Reshaping a nanobody against a bacterial ATP-binding protein

A phenylalanine in a loop, just beyond a helix bearing a tyrosine, is the landmark of this site on an ATP-binding protein from Verrucomicrobiota. The sequence shown may be a single domain of that protein.

Target: MAATAAYTIQGTLPELSRVAALMTSFLEEQETPPAAVFAANLALEEIVTNTIKYGLFPEVHPGISITVHALADQVELVIEDEAAAFDPFAMETPDTSIPLAERQVGGLGIHLIRNMLDTFSYERSGKRNIIRLTKRFS

Starting nanobody: EVQLVESGGGLVQAGGSLGLSCSASGLTFSNWNMGWYRQAPGKQREFVARIDIAGDTYYADTVKGRFTISRDNAKNTVYLQMNSLKPEDTAVYYCSSVNYGVGEYWGQGTLVTVSS

Here is the predicted structure of the unmutated complex.
């Protein structure tokens, strides 16, 4: 049986905390395995936090749309916004000439997403960012 | 190492124009959203303009219609053309760069003074 939840939030950290809790409750009601709930939460938290920090501006706070598909064998998470084009999966190669302790630590959560999710993609369609992630049950 | 170097700041009369540029090194420029912020004495740093990796531009309401941001990926350079300058535009202007996996870098700033 497939079930879908959809949320629209303002791009703020309190709103992210609220929707993360709603998504968790929804997935638990669908009996989604805990590992997939954790993966979905990690992806949601990392991606939306970075949209708030880098994709939005103080003068522009477009809404963020979050769609969660609870399927029989996977969870699909779709995150959309109209913020600046900002591909979370197009990572810069670190400058290894700088000691690790002095480098700006960024994108560590994206490395976790790459390790924990089965698929992830970014698309820019017009002025809309669309991020799609899946976690399959094994 | 990532370095952002602003240039073009100076003294200009109200109503005049000034062009700023920011040269970037140590990064794959086309993967970075570029922008300008400014900080007037005694005030917090505020957003001025941004140009993203798709080439879309964004402006603070206070500068819309007067300022134009552009980028030249072949030259690793972002520009800010400032027209119809007002004394309220007096500030240190900072170049910024943002990449999701890395975060933000800032230039050292260039002073723009607009006299009445």
């Amino acid at each position: 049986m497939a079930a879908t939840a959809a949320y629209t939030i303002q791009g703020t950290l309190p709103e992210l905390s609220r929707v993360a809790a709603l998504m968790t409750s929804f997935l638990e009601e669908q009996e989604t395995p805990p590992a997939a709930v954790f993966a979905a939460n990690l992806a949601l938290e990392e991606i939306v936090t970075n949209t708030i920090k880098y994709g939005l501006f103080p003068e522009v706070h477009p809404g963020i749309s979050i769609t969660v598909h609870a399927l029989a064998d996977q969870v699909e998470l779709v995150i959309e916004d109209e913020a600046a084009a900002f591909d979370p999966f197009a990572m810069e190669t670190p400058d290894t000439s700088i000691p690790l302790a002095e480098r700006q630590v960024g994108g560590l959560g994206i490395h976790l997403i790459r390790n924990m999710l089965d698929t992830f993609s970014y698309e820019r369609s017009g002025k809309r960012n669309i991020i799609r992630l899946t976690k399959r049950f094994s | 190492e990532v370095q952002l170097v602003e240039s073009g700041g100076g003294l200009v009369q109200a109503g005049g124009s000034l062009g700023l540029s920011c040269s970037a090194s140590g990064l794959t420029f086309s993967n970075w959203n570029m922008g300008w912020y400014r900080q007037a004495p005694g005030k917090q740093r505020e957003f001025v303009a941004r140009i993203d990796i798709a080439g879309d531009t964004y402006y603070a309401d206070t500068v819309k219609g007067r300022f134009t941001i552009s980028r030249d990926n072949a030259k690793n350079t972002v520009y800010l053309q400032m027209n119809s300058l007002k004394p309220e535009d007096t500030a240190v202007y900072y170049c910024s760069s943002v990449n999701y996996g890395v975060g933000e870098y800032w230039g050292q700033g260039t002073l723009v003074t607009v006299s009445s």

That phenylalanine is the target's F57, and the tyrosine is its Y54. Numbering runs sequentially along each chain, with no antibody scheme, and CDR1 to CDR3 are the binder's variable loops. Every structure and binding verdict here comes from computation, not experiment. Each step makes substitutions in the baseline, the best design so far, and is judged against it.

Q: Step 1 makes N33->D in CDR1 and E104->G in CDR3. The binder's N33 hydrogen-bonds to the backbone of target A85, and its E104 grazes target Y54. What happens?

A: Computed binding goes down, and the variant cannot be placed reliably. Aspartate lacks asparagine's hydrogen-bond donor, which may matter here, though the glycine could also be responsible.

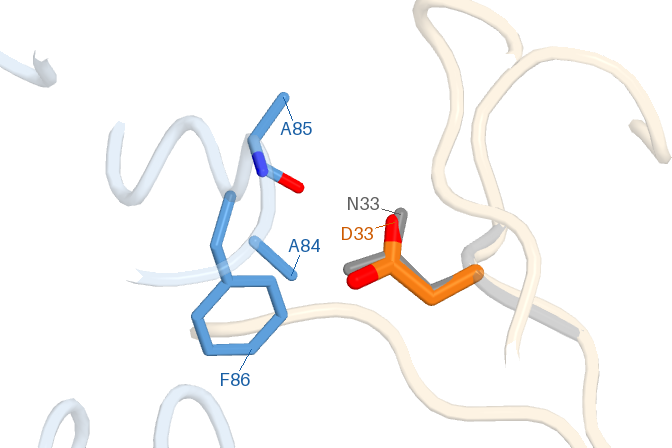
N33->D laid onto the baseline pose near target A84, A85 and F86, with the old side chain gray, the new one orange and target residues blue. The close-ups each come from a single predicted structure, whose polar contacts are dashed; the description keeps to bonds found in a majority of the models.

Q: Step 2 tries Y100->G and G103->Y in CDR3. Y100 rests against target N50, F86, P88 and I110 and hydrogen-bonds to the backbone of E46 and I47; G103 brushes target Y54 and Q104. Can the tyrosine move along the loop?

A: The pair is predicted to weaken binding, with no dependable pose. Glycine probably leaves a largely hydrophobic pocket empty, and a ring further along may not reach it.

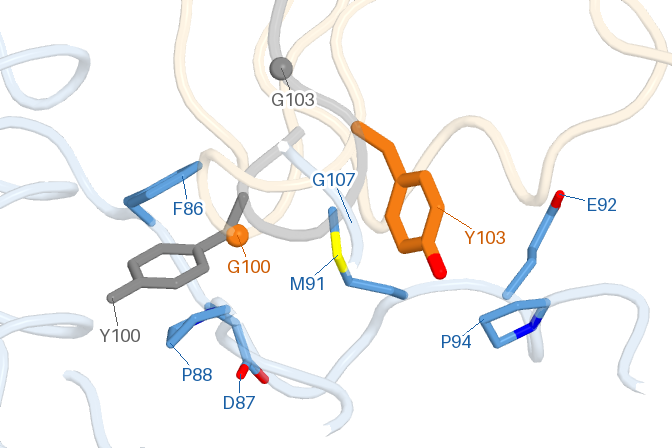
Y100->G and G103->Y, with target F86, P88, M91 and G107.

Q: Step 3 makes R50->I and Y58->L in CDR2. Both old residues lie against target F57. R50 also hydrogen-bonds to the target's Y54 backbone, while Y58 touches target A84 and hydrogen-bonds to R124. How do aliphatic replacements fare?

A: Predicted affinity is much lower, and the binding geometry is uncertain. Target F57 may prefer flat neighbors, such as rings or arginine's guanidinium group, to branched ones.

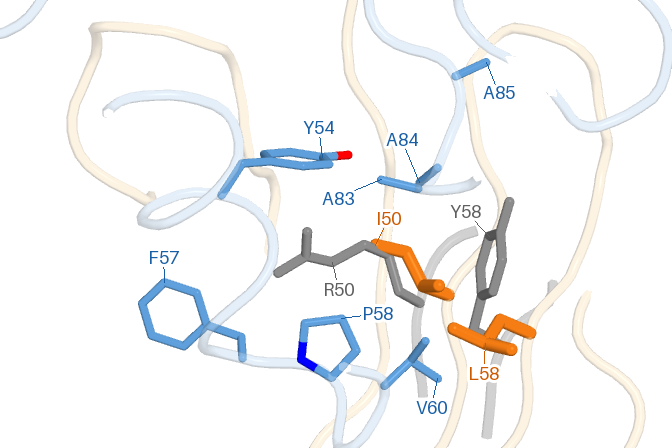
R50->I and Y58->L, with target Y54, F57 and A84.

Q: Step 4 pairs Y58->S with V102->R. Binder Y58 spans target F57, A84 and R124, and V102 in CDR3 leans on target E92. What do polar side chains do?

A: The variant comes out behind in the prediction and has no reliable pose. Arginine might suit a glutamate neighbor, but any gain could be outweighed by losing the binder's Y58 ring.

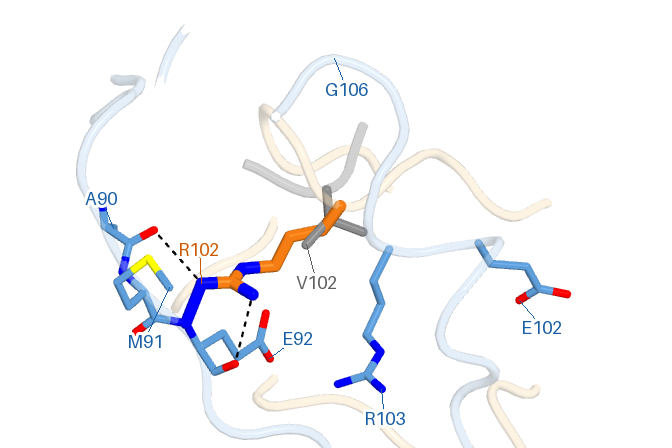
V102->R, with target A90, M91 and E92.

Q: Step 5 makes I53->L in CDR2 and Y105->S in CDR3. I53 sits against target A85, and Y105 skims target Q104. What follows?

A: Computed binding is about unchanged, so the baseline stays. Leucine keeps the A85 contact, while serine finds no lasting partner. Binder G101 gains a backbone hydrogen bond to target N50, but V98 loses target F86. Both substituted positions seem fairly tolerant.

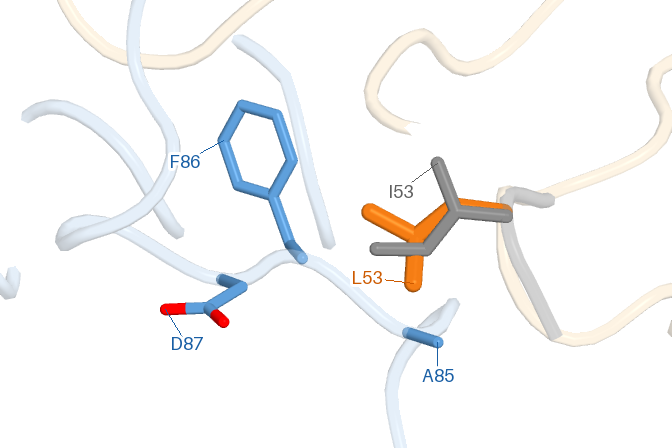
I53->L, with target A85, F86 and D87.

Q: Step 6 tries Y58->F and Y105->W. Binder Y58 gives its ring to target F57 and A84 and a hydrogen bond to R124; binder Y105 only just reaches target Q104. Are other aromatics equivalent?

A: These are predicted to diminish binding, and the pose is unresolved. The missing hydroxyl or the bulkier tryptophan could each be the cause.

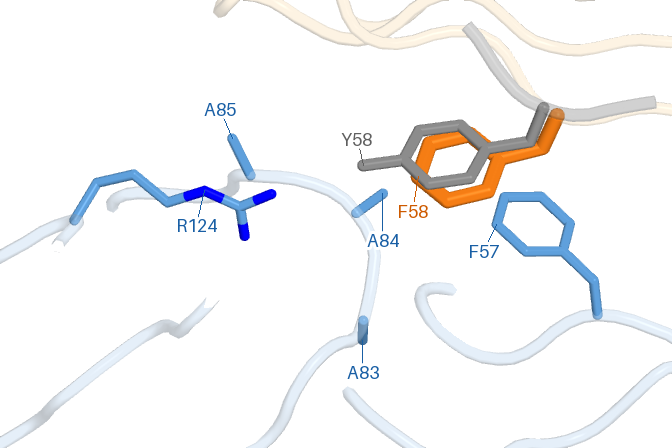
Y58->F, with target F57, A84 and R124.

Q: Step 7 makes R50->H and V102->F. Binder R50 contacts target F57 and the Y54 backbone, and binder V102 contacts target E92. What is the effect of two new rings?

A: They are predicted to boost binding greatly, and both enter the baseline. H50 keeps F57 without the backbone hydrogen bond, while F102 settles against target M91, P94 and G107. The binder's framework residue F47 gains target P58, and its I53 gains target F86, although some CDR1 contacts with target E92 go. Phenylalanine plausibly covers a nonpolar patch that valine misses, but the credit cannot be divided.

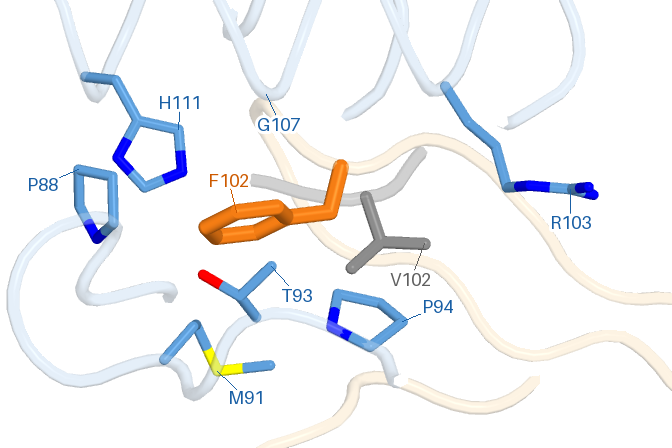
V102->F, with target P88, M91, P94 and G107.

Q: Step 8 tries V98->L and F102->Q in CDR3. V98 touches target Y54, and F102 lies on target M91, P94 and G107. Which way does the prediction move?

A: Computed binding goes down sharply, leaving no trustworthy pose. Polar glutamine is probably a poor match for that nonpolar patch, and leucine may crowd target Y54.

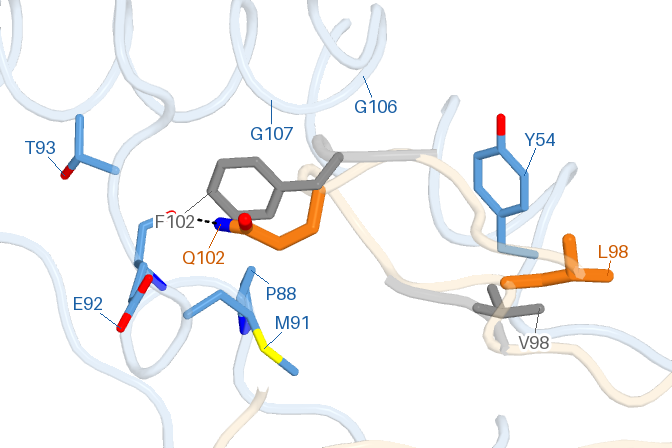
V98->L and F102->Q, with target Y54, M91 and G107.

Q: Step 9 makes N31->Y in CDR1 and N99->G in CDR3. Both asparagines touch target M91, and N99 also meets target F86. How does this pair fare?

A: It comes out ahead in the prediction and joins the baseline. Y31 covers target A90 and M91, and G99 hardly reaches F86. Binder V2 and W32 gain target I98, and binder G26 forms a backbone hydrogen bond to target S97. The ring's added surface could help, as could the room or flexibility that glycine provides.

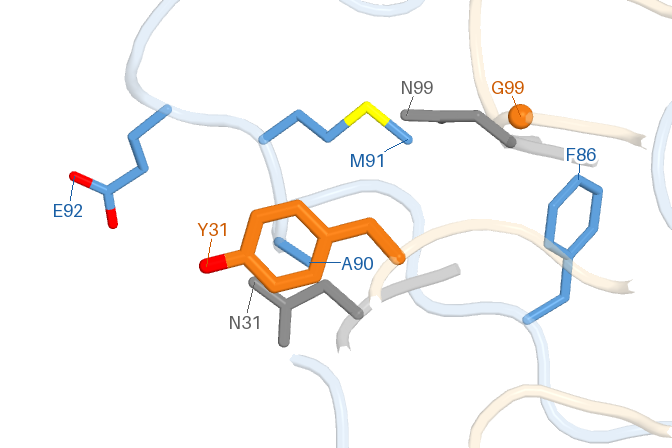
N31->Y and N99->G, with target F86, A90 and M91.

Q: Step 10 tries G26->Q in CDR1 and G99->L in CDR3. G26 bonds through its backbone to target S97, and G99 grazes target F86. What do side chains do here?

A: Predicted affinity is lower. L99 reaches target M91, but Q26 loses the hydrogen bond and merely brushes target D95, and binder V2 leaves target I98. One or both glycines may allow a loop shape that larger residues resist.

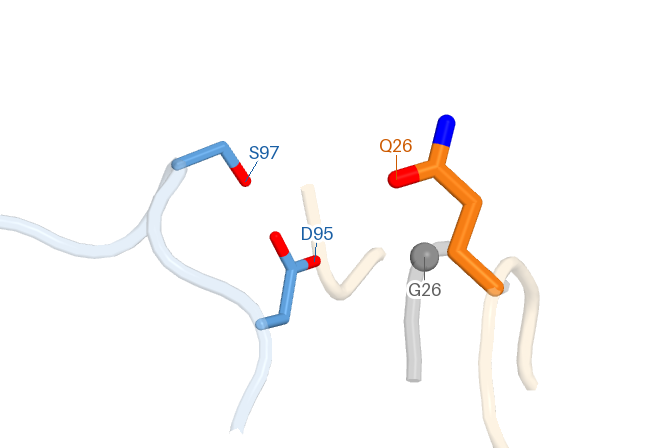
G26->Q, with target D95 and S97.

Q: Step 11 makes Y31->D in CDR1 and D52->L in CDR2. Y31 covers target A90 and M91. D52 nestles against target A84 and A85, hydrogen-bonds to the A85 backbone and forms a salt bridge with R124. What results?

A: The pair is predicted to weaken binding severely, and no pose is convincing. Leucine can make neither of D52's polar bonds, and the new aspartate may sit badly beside nonpolar target residues.

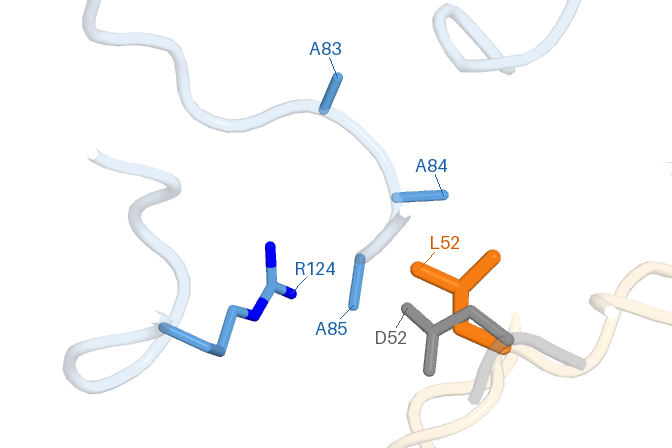
D52->L laid onto the baseline pose, with target A84, A85 and R124.

Q: Step 12 tries A54->Y in CDR2 and E104->M in CDR3. Binder A54 lightly touches target A85, and binder E104 now rests on target Y54. How does the variant compare?

A: It comes out behind in the prediction. The new tyrosine meets target A85, Y122 and R124, and methionine keeps target Y54. Binder Y58 regains a hydrogen bond to R124, but binder D52 loses its salt bridge there, and G26 loses its bond to target S97. The added ring may disturb a charge pair worth more than its own contacts.

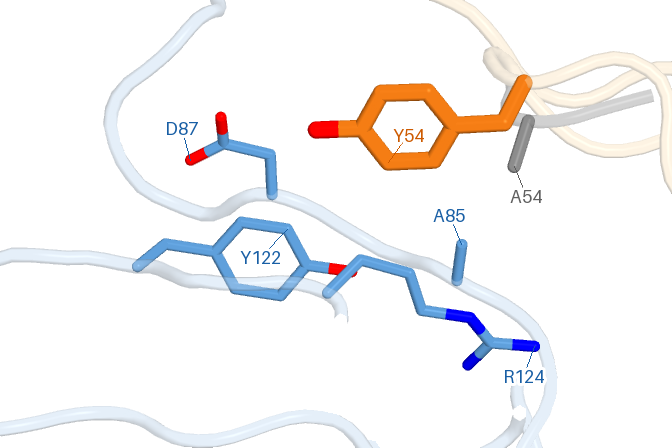
A54->Y, with target A85, Y122 and R124.

Q: Step 13 makes Y58->W and E104->F. Binder Y58 lies across target F57, V60 and A84, and binder E104 against target Y54. What does extra aromatic surface do?

A: Computed binding goes down steeply. F104 keeps target Y54, but W58 lets go of target F57. The binder's framework K64 also loses its salt bridge to target E59, despite some gains in CDR3. Tryptophan may be too large for the tyrosine's place.

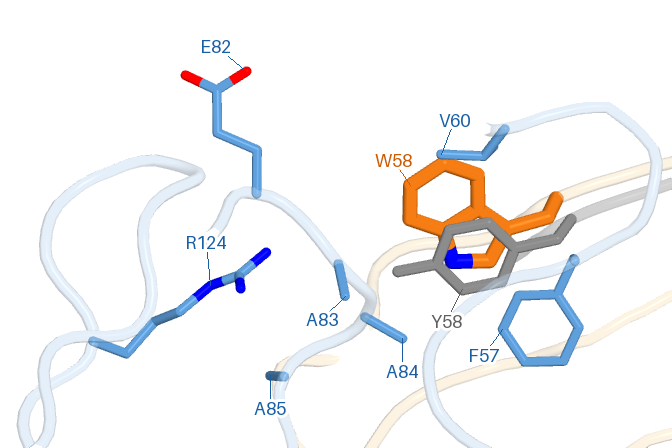
Y58->W, with target F57, V60 and A84.

Q: Step 14 tries Y100->V and G103->N. Binder Y100 sits among target N50, F86, D87, P88 and I110, and binder G103 skims target Y54 and Q104. What is the result?

A: Predicted affinity is far lower. The pose shifts, leaving V100 only glancing contacts with target A90, M91 and E92, while N103 meets target Q104. The binder's contacts with target S97 and I98 vanish. As in step 2, a smaller residue at 100 likely fails to fill the pocket, though position 103 changes both times too.

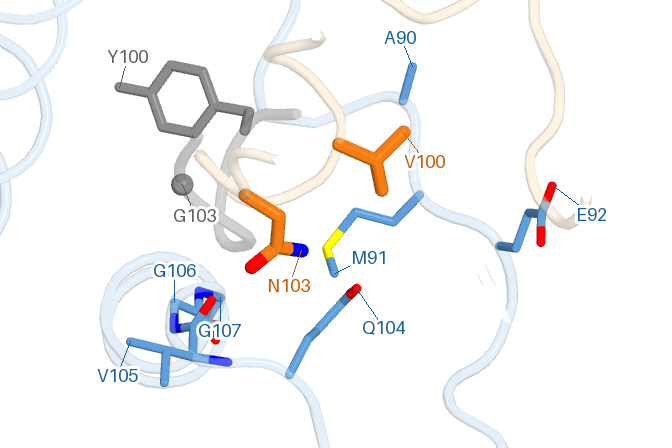
Y100->V and G103->N, with target A90, M91, E92 and Q104.

Q: Step 15 makes L27->I and Y31->N in CDR1. L27 brushes target D95 and S97, and Y31 covers target A90 and M91. Where does this land?

A: The pair is predicted to strengthen binding and becomes the baseline. I27 has no lasting target contact, N31 makes only faint ones, and the binder releases target S97 and I98. Meanwhile, binder Y100 gains target Y54, and binder F102 gains target G107 and I110. A looser CDR1 may let CDR3 seat better, though the new residues' own contacts do not explain the gain.

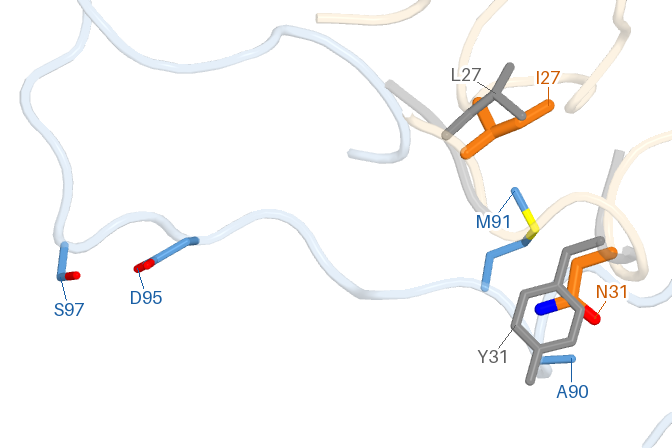
L27->I and Y31->N, with target A90, M91, D95 and S97.

That design is the best overall. It carries L27->I, R50->H, N99->G and V102->F, has a confidently modelled interface, and is predicted to bind far better than the start.

Final nanobody: EVQLVESGGGLVQAGGSLGLSCSASGITFSNWNMGWYRQAPGKQREFVAHIDIAGDTYYADTVKGRFTISRDNAKNTVYLQMNSLKPEDTAVYYCSSVGYGFGEYWGQGTLVTVSS

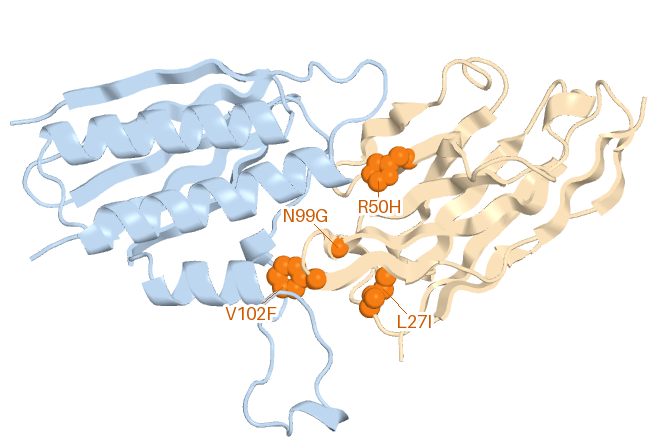
The whole final complex, with the target pale blue, the binder pale orange and the side chains that differ from the start as orange spheres.

What does this target want from a binder? Since substitutions come in pairs, preferences at single positions are inferences. The predictions favor rings in CDR3: tyrosine at 100 against target N50, Y54 and F86, and phenylalanine at 102 against target P88, M91, G107 and I110, with glycine at 99 alongside. Around target F57, they favor the binder's F47, H50 and Y58. They also favor keeping the binder's polar partners: N33 and D52 for the target's A85 backbone, D52 and D56 for its R124, and K64 for its E59.

The predictions argue against shrinking binder Y100, making 102 polar, replacing Y58 even with another aromatic, removing the charge at 52 or adding bulk at 54. Variants replacing binder E104 also fall behind. Binder positions 53 and 105 appear to allow some change, and extra reach toward target S97 and I98 seems dispensable.